User: A leucine on a helix, surrounded by charged residues, marks this site on a CMP/dCMP-type deaminase domain-containing protein from Actinomycetota. The binder is a nanobody, numbered sequentially along its chain.

The target is: MRDVQRTTDWDEYFLNIARETARRSNCTRRQHGAVIVKNRRIRSTGYNGAPSGHPHCDEGACPRASSEAASGWGHDNCIAIHAEANAILYSAPEEREGASIYITGVPCFGCAKFIANSGIGEVVATGATYDDWDRVRRFLLDCDVRVRLL

The starting nanobody is: QVQLQESGGGLVQAGGSLRLSCAASERTFRLYDMGWFRQGPGKEREFAAAIDYKGDITYYADSVKGRFTISRDNDKNTVYLQMNSLKPDDTAVYYCAALNNLSEDPDRLYKAIDYWGQGTQVTVSS

Co-folded model of the target and the binder:
Amino acid sequence: MRDVQRTTDWDEYFLNIARETARRSNCTRRQHGAVIVKNRRIRSTGYNGAPSGHPHCDEGACPRASSEAASGWGHDNCIAIHAEANAILYSAPEEREGASIYITGVPCFGCAKFIANSGIGEVVATGATYDDWDRVRRFLLDCDVRVRLL
Amino acid sequence: QVQLQESGGGLVQAGGSLRLSCAASERTFRLYDMGWFRQGPGKEREFAAAIDYKGDITYYADSVKGRFTISRDNDKNTVYLQMNSLKPDDTAVYYCAALNNLSEDPDRLYKAIDYWGQGTQVTVSS
Repeated sequence: MRDVQRTTDWDEYFLNIARETARRSNCTRRQHGAVIVKNRRIRSTGYNGAPSGHPHCDEGACPRASSEAASGWGHDNCIAIHAEANAILYSAPEEREGASIYITGVPCFGCAKFIANSGIGEVVATGATYDDWDRVRRFLLDCDVRVRLL
Repeated sequence: QVQLQESGGGLVQAGGSLRLSCAASERTFRLYDMGWFRQGPGKEREFAAAIDYKGDITYYADSVKGRFTISRDNDKNTVYLQMNSLKPDDTAVYYCAALNNLSEDPDRLYKAIDYWGQGTQVTVSS
């Protein structure tokens, strides 16, 4: 059989770029990366971290990093902006319309809301899911955003 | 929750044709890649055909290539399997499936299945 096209090669390529982007994260708990792609061109990247102008999380300024809260607990105390949110914030609206966002983890509900309203048409994610993921995935689908898990 | 209902199965003589349909209950159907799988008597369920959400990319198992054609109509929330030149070995229960990811590798396709249909029987007599 002739190999006409290998779409998984492009997905892995962009996921690997998202993983490399994650290496810039200054979060002490988890490092995540995101890449917005349209027509096989990168339109934006993002990693999680404290907002511009705030001291970095690895410098003892993050309330969540300084607390003994368990992972997933105390979300309102975390000052870090998620990778996918940063990728969206630093993209032009016309560049992200109908685009795919590649993320090194599955998005939380808060980021799913931003994705749903950003004009992005598809989420391509990897990594562990969480208990509430089915609800978040359904929300994205109801907003006409494709969801692919690699 | 997407519900999938197959129809169009039945008894057909070898060399004949059948067209299977799979209707989806929700408009989110158009966001899924879709596949057809089949399970013959005493056999494991196996991949037959798949189509991406836009209808642009198709994959076929070697055993059906050239004889079966998968297609979809997103306005009707329906995927089709046109089966020509049917053989007794094509006798099986045929299932449609909603896929969260499309792959040429059947092992990856099985991992991508979110929803199965109820199945429709196809019997090919000699």

How do they meet?

Advisor: Every structure and outcome here is computed from a model of the interface, not measured. That leucine is the target's Leu141, and the binder's Thr28, Leu31 and Tyr32 in CDR1 rest against it. Around it, the binder forms salt bridges from Glu26 to Arg138, Arg27 and Arg30 to Asp144, Asp33 to Arg146, and Asp114 to Arg137. The best design so far serves as the template for each candidate.

User: What do N101F, E104L, R108H and D114Y do in CDR3?

Advisor: Predicted binding is far weaker, with no reliable pose. Asn101 had hydrogen-bonded to the target's Arg148, and Asp114 had paired with Arg137, while the other positions had no steady contact. Losing those polar partners may be the cost, though no replacement is isolated.

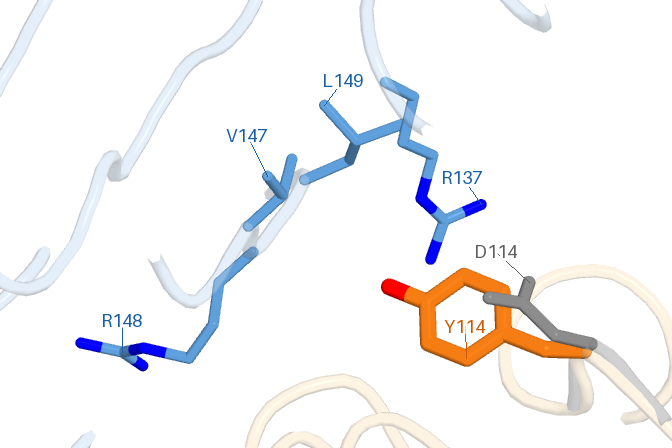
D114Y near Arg137 and Arg148, with the old side chain gray, the new one orange and target residues blue. In every panel, a dashed line is a polar contact in that particular model; the text goes by what most predictions agree on, which may be fewer bonds.

User: And I57R alone?

Advisor: It ranks about the same. Neither side chain at this CDR2 position steadily touches the target, so the added charge apparently finds no partner.

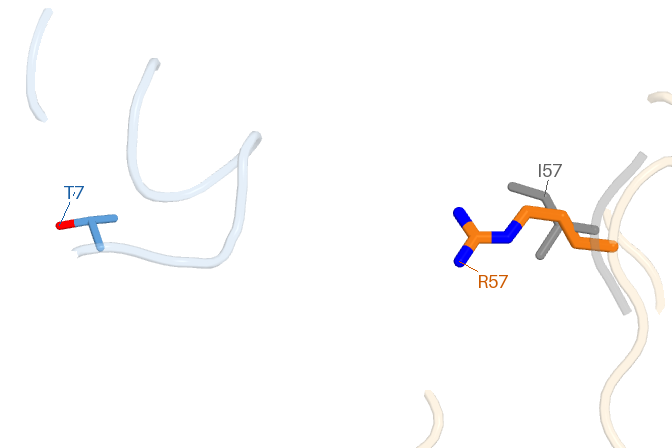
I57R with the target's Thr7.

User: What about M34L, Y53W and K111R?

Advisor: Predicted binding is essentially unchanged, and the template stays. In CDR2, tryptophan lies against the target's Arg146 as tyrosine did, both offering a flat ring to the arginine. Positions 34 and 111 remain out of contact.

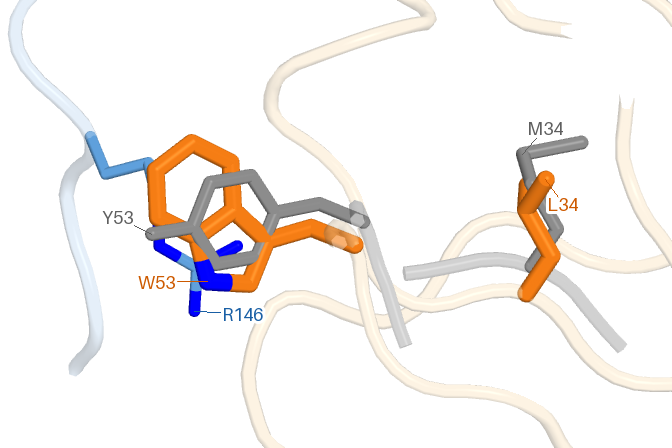
Y53W and M34L with the target's Arg146.

User: Suppose I57R comes with D107N and Y110F?

Advisor: The ranking holds level. None of these positions engages the target before or after, and none of the replacements is kept.

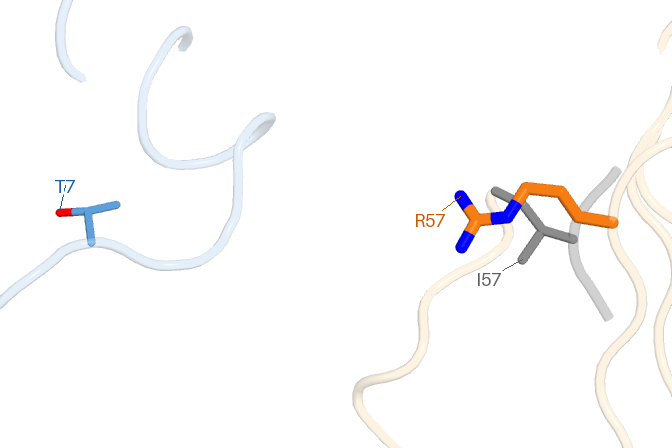
I57R and the target's Thr7.

User: How do R30I, Y59N, N101W and E104I fare?

Advisor: They are predicted to diminish binding sharply, leaving no dependable pose. Isoleucine cannot reproduce Arg30's salt bridge to the target's Asp144, and bulky tryptophan replaces the asparagine that bonded to Arg148. Either could matter, more plausibly than the non-contacting positions 59 and 104.

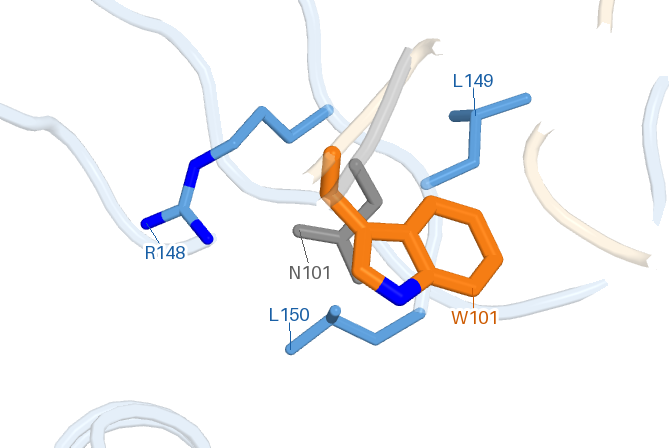
N101W with the target's Arg148, Leu149 and Leu150.

User: What of R30H, Y53N and N100I?

Advisor: This candidate ranks alongside the template, which stays. His30 hydrogen-bonds to the target's Asp144 in place of a salt bridge, and Arg27 loses its bridge there too. Meanwhile Asn53 adds a hydrogen bond to Arg146, Ile100 settles against Leu149, and the binder's Tyr115 bonds to Arg138. Gains and losses may cancel.

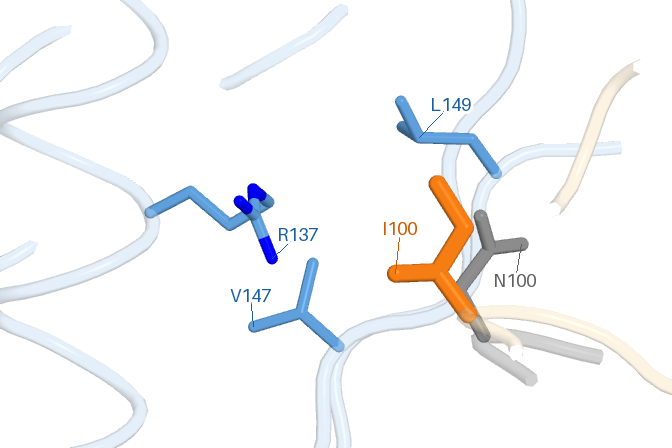
N100I with the target's Arg137, Val147 and Leu149.

User: And Y53W with A112S and I113V?

Advisor: Predicted binding is stronger, and this becomes the template. Trp53 still rests on the target's Arg146, the CDR3 replacements touch nothing steadily, and the binder's Asn100 now nestles against Leu149. Since Y53W brought no gain in its earlier combination, a subtle CDR3 adjustment may contribute.

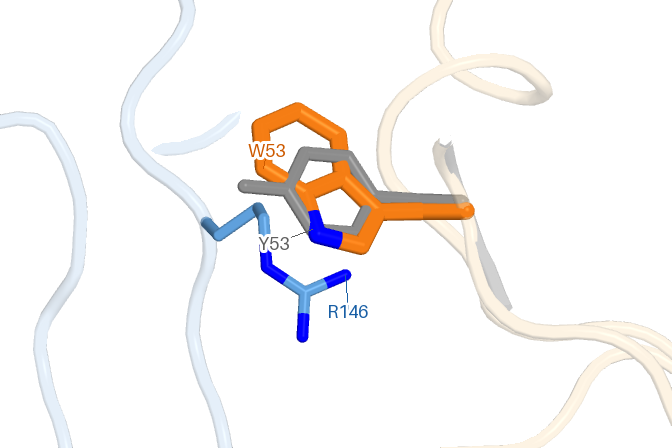
Y53W beside the target's Arg146.

User: What happens with L31S, Y32K and R108H?

Advisor: The candidate ranks far worse and has no trustworthy pose. Leu31 had lain against the target's Leu141, Asp144 and Arg146, with a backbone hydrogen bond to Arg146, whereas Tyr32 and Arg108 only grazed the target. Serine probably leaves that surface uncovered, and lysine brings positive charge near arginines.

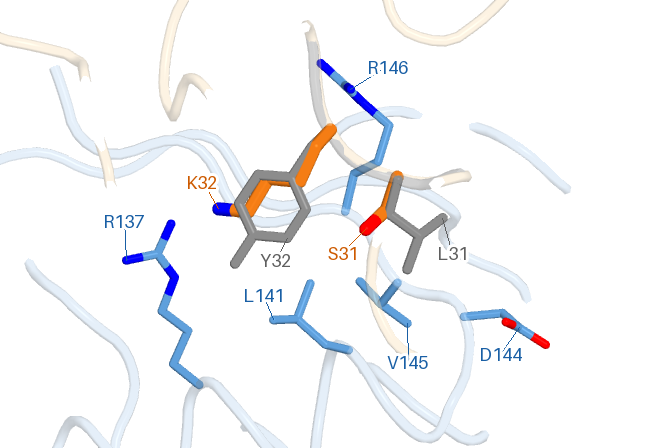
L31S and Y32K with the target's Arg137, Leu141, Asp144 and Arg146.

User: How about R27N, L31K and Y32T?

Advisor: Binding is predicted to be much weaker, with the pose uncertain. Arg27 only brushed the target's Asp142 in this template. The likelier trouble is trading Leu31 and Tyr32 for polar residues beside hydrophobic Leu141, although their effects cannot be separated.

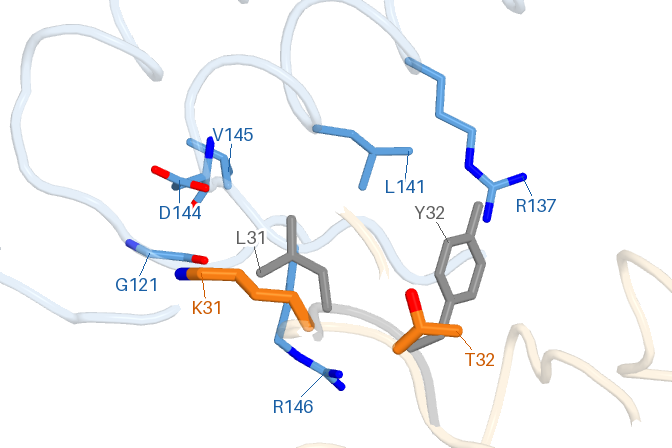
L31K and Y32T with the target's Leu141, Asp144 and Arg146.

User: What do D56R, N101V, P106Y and Y115I give?

Advisor: Together they are predicted to boost binding, and all enter the template. Val101 gives up asparagine's hydrogen bonds to the target's Arg148 and the Leu149 backbone, keeping only a light touch on Arg148 and Leu150. Its neighbour Asn100, however, gains a backbone hydrogen bond to Arg148, which may compensate. The other new residues make no steady contact. In this template, the binder's Arg108 also pairs with Asp9.

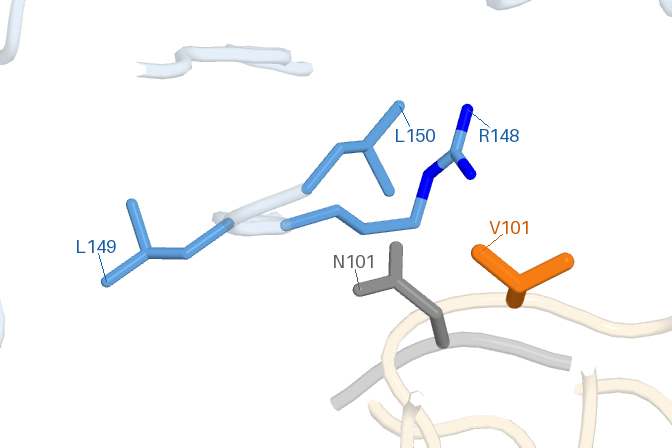
N101V beside the target's Arg148, Leu149 and Leu150.

User: Then Y32T, N100S, R108S and D114I?

Advisor: Predicted binding drops steeply, and no convincing pose emerges. Each replaced residue had a role: Tyr32 against the target's Leu141, Asn100 packed and hydrogen-bonded along Arg148 and Leu149, and Arg108 and Asp114 bridging to Asp9 and Arg137. The loss could come from any of them.

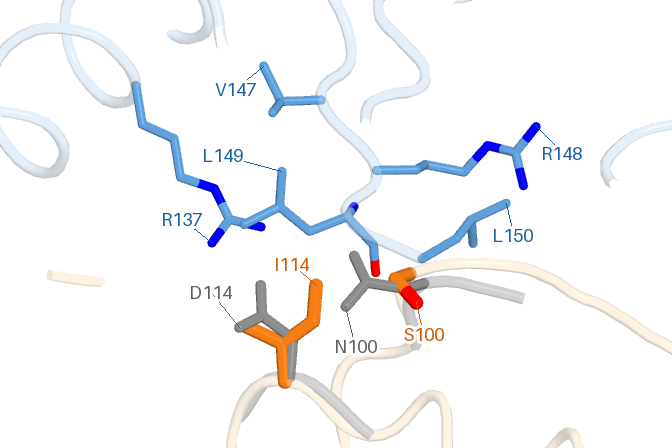
N100S and D114I with the target's Arg137, Arg148 and Leu149.

User: What about W53Y, N100Y, R108S and K111L?

Advisor: These rank much worse, without a settled pose. Tyrosine at 53 already suited the target's Arg146, and Lys111 had no steady contact. Suspicion therefore falls on a large ring replacing Asn100 along Arg148 and Leu149, and on serine being unable to form the Asp9 salt bridge.

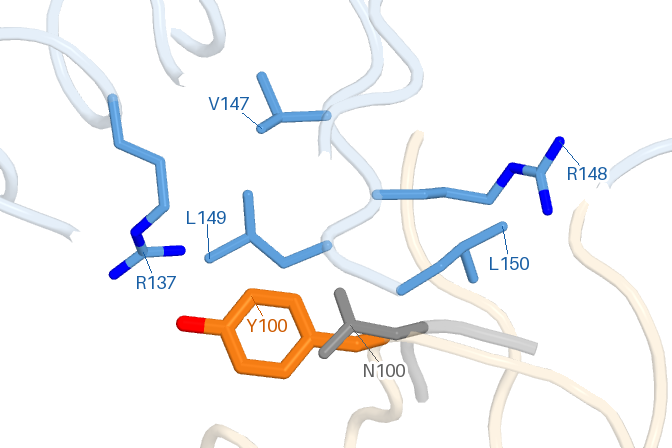
N100Y with the target's Val147, Arg148 and Leu149.

User: And R27N, T28Y, L31F and R108L?

Advisor: Predicted binding is far weaker, although the pose holds. Tyr28 extends from the target's Leu141 to Arg138 and Asp142, hydrogen-bonding to the latter. Phe31 keeps leucine's contacts, Tyr32 gains a bond to Arg137, and Asn27 loses only a glancing touch. Leu108 meets Asp9 without a salt bridge, which may hurt, but the contacts do not fully explain so large a fall.

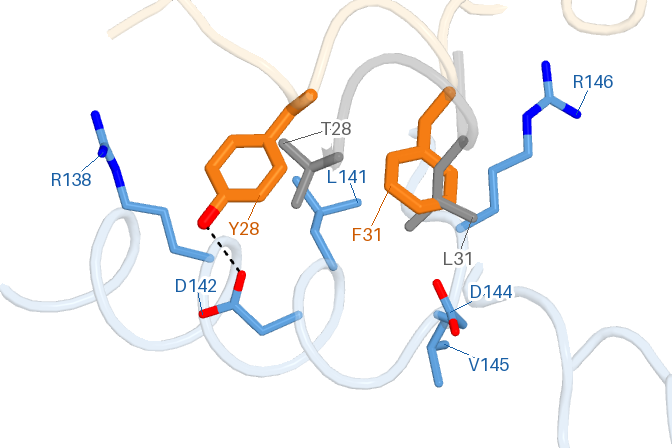
T28Y and L31F with the target's Arg138, Leu141, Asp142 and Arg146.

User: Does D107N alone change anything?

Advisor: The ranking barely moves, so the template stays. This CDR3 position has no steady target contact, charged or neutral.

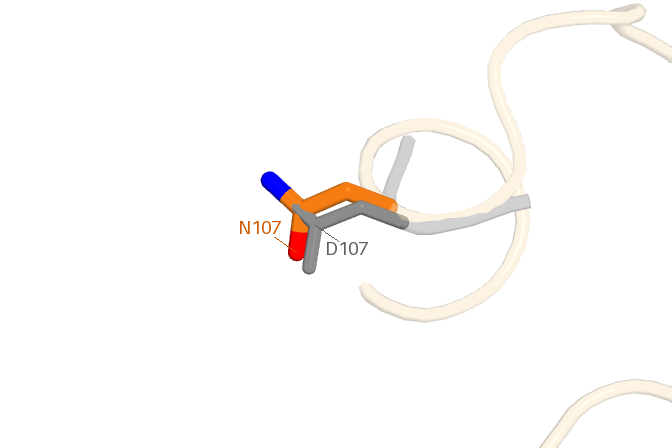
A close-up of D107N.

User: How do T28V, W53H and N100D do?

Advisor: They are predicted to diminish binding greatly, and no reliable pose remains. Thr28 had touched the target's Leu141, and histidine offers Arg146 a smaller ring than tryptophan did. Aspartate lacks the amide hydrogen-bond donor of Asn100, which may matter at the Leu149 backbone despite the nearby positive Arg148.

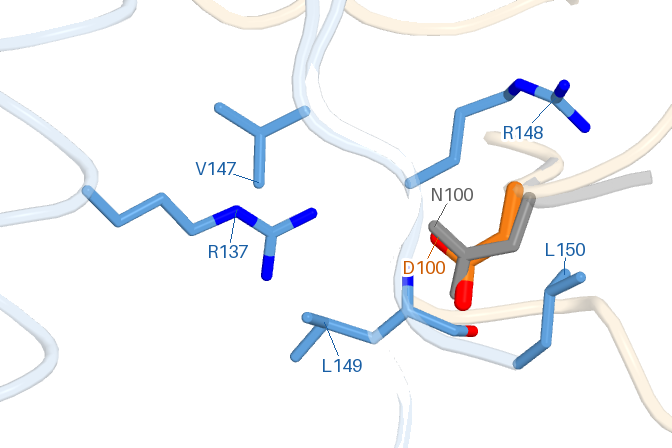
N100D with the target's Arg137, Arg148 and Leu149.

User: And L109M?

Advisor: It ranks better and is kept. Neither leucine nor methionine at this CDR3 position steadily touches the target, so the contacts do not explain the gain. An effect on loop shape is possible.

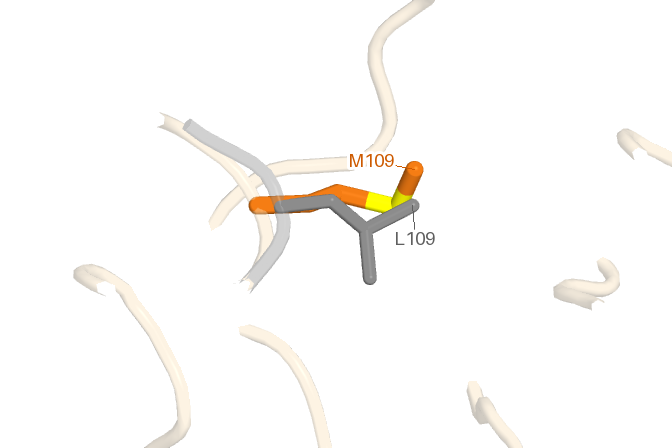
A close-up of L109M.

User: Which design comes out best, and what does this target want?

Advisor: The L109M candidate does, ranking far better than the start with a confidently predicted interface. It also carries Y53W, D56R, N101V, P106Y, A112S, I113V and Y115I.

Its sequence is: QVQLQESGGGLVQAGGSLRLSCAASERTFRLYDMGWFRQGPGKEREFAAAIDWKGRITYYADSVKGRFTISRDNDKNTVYLQMNSLKPDDTAVYYCAALNVLSEDYDRMYKSVDIWGQGTQVTVSS

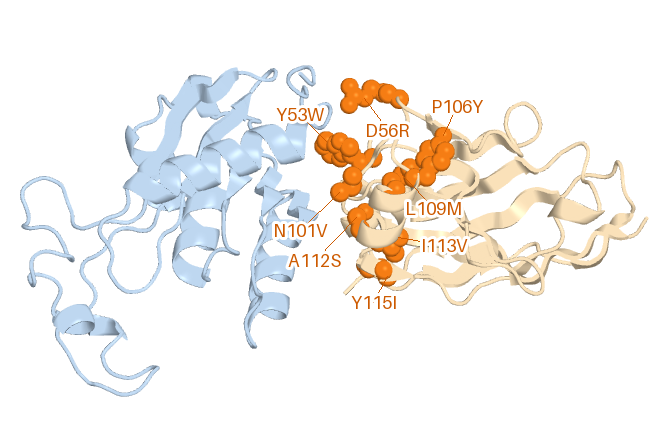
The final complex, with the target pale blue, the binder pale orange and side chains differing from the start as orange spheres.

The predictions favor covering the target's Leu141 with the binder's Thr28, Leu31 and Tyr32, and meeting Arg146 with Asp33 and an aromatic ring at 53. They favor complementary charges around that patch: Glu26 for Arg138, Arg30 for Asp144, Arg108 for Asp9 and Asp114 for Arg137. Along Arg148 and Leu149, they favor a compact amide at 100, beside which a small valine at 101 is tolerated.

They disfavor combinations that put polar residues at 31 and 32, bulky rings at 100 or 101, or uncharged residues at 108 and 114. Those replacements always came in groups, so each individual penalty remains an inference.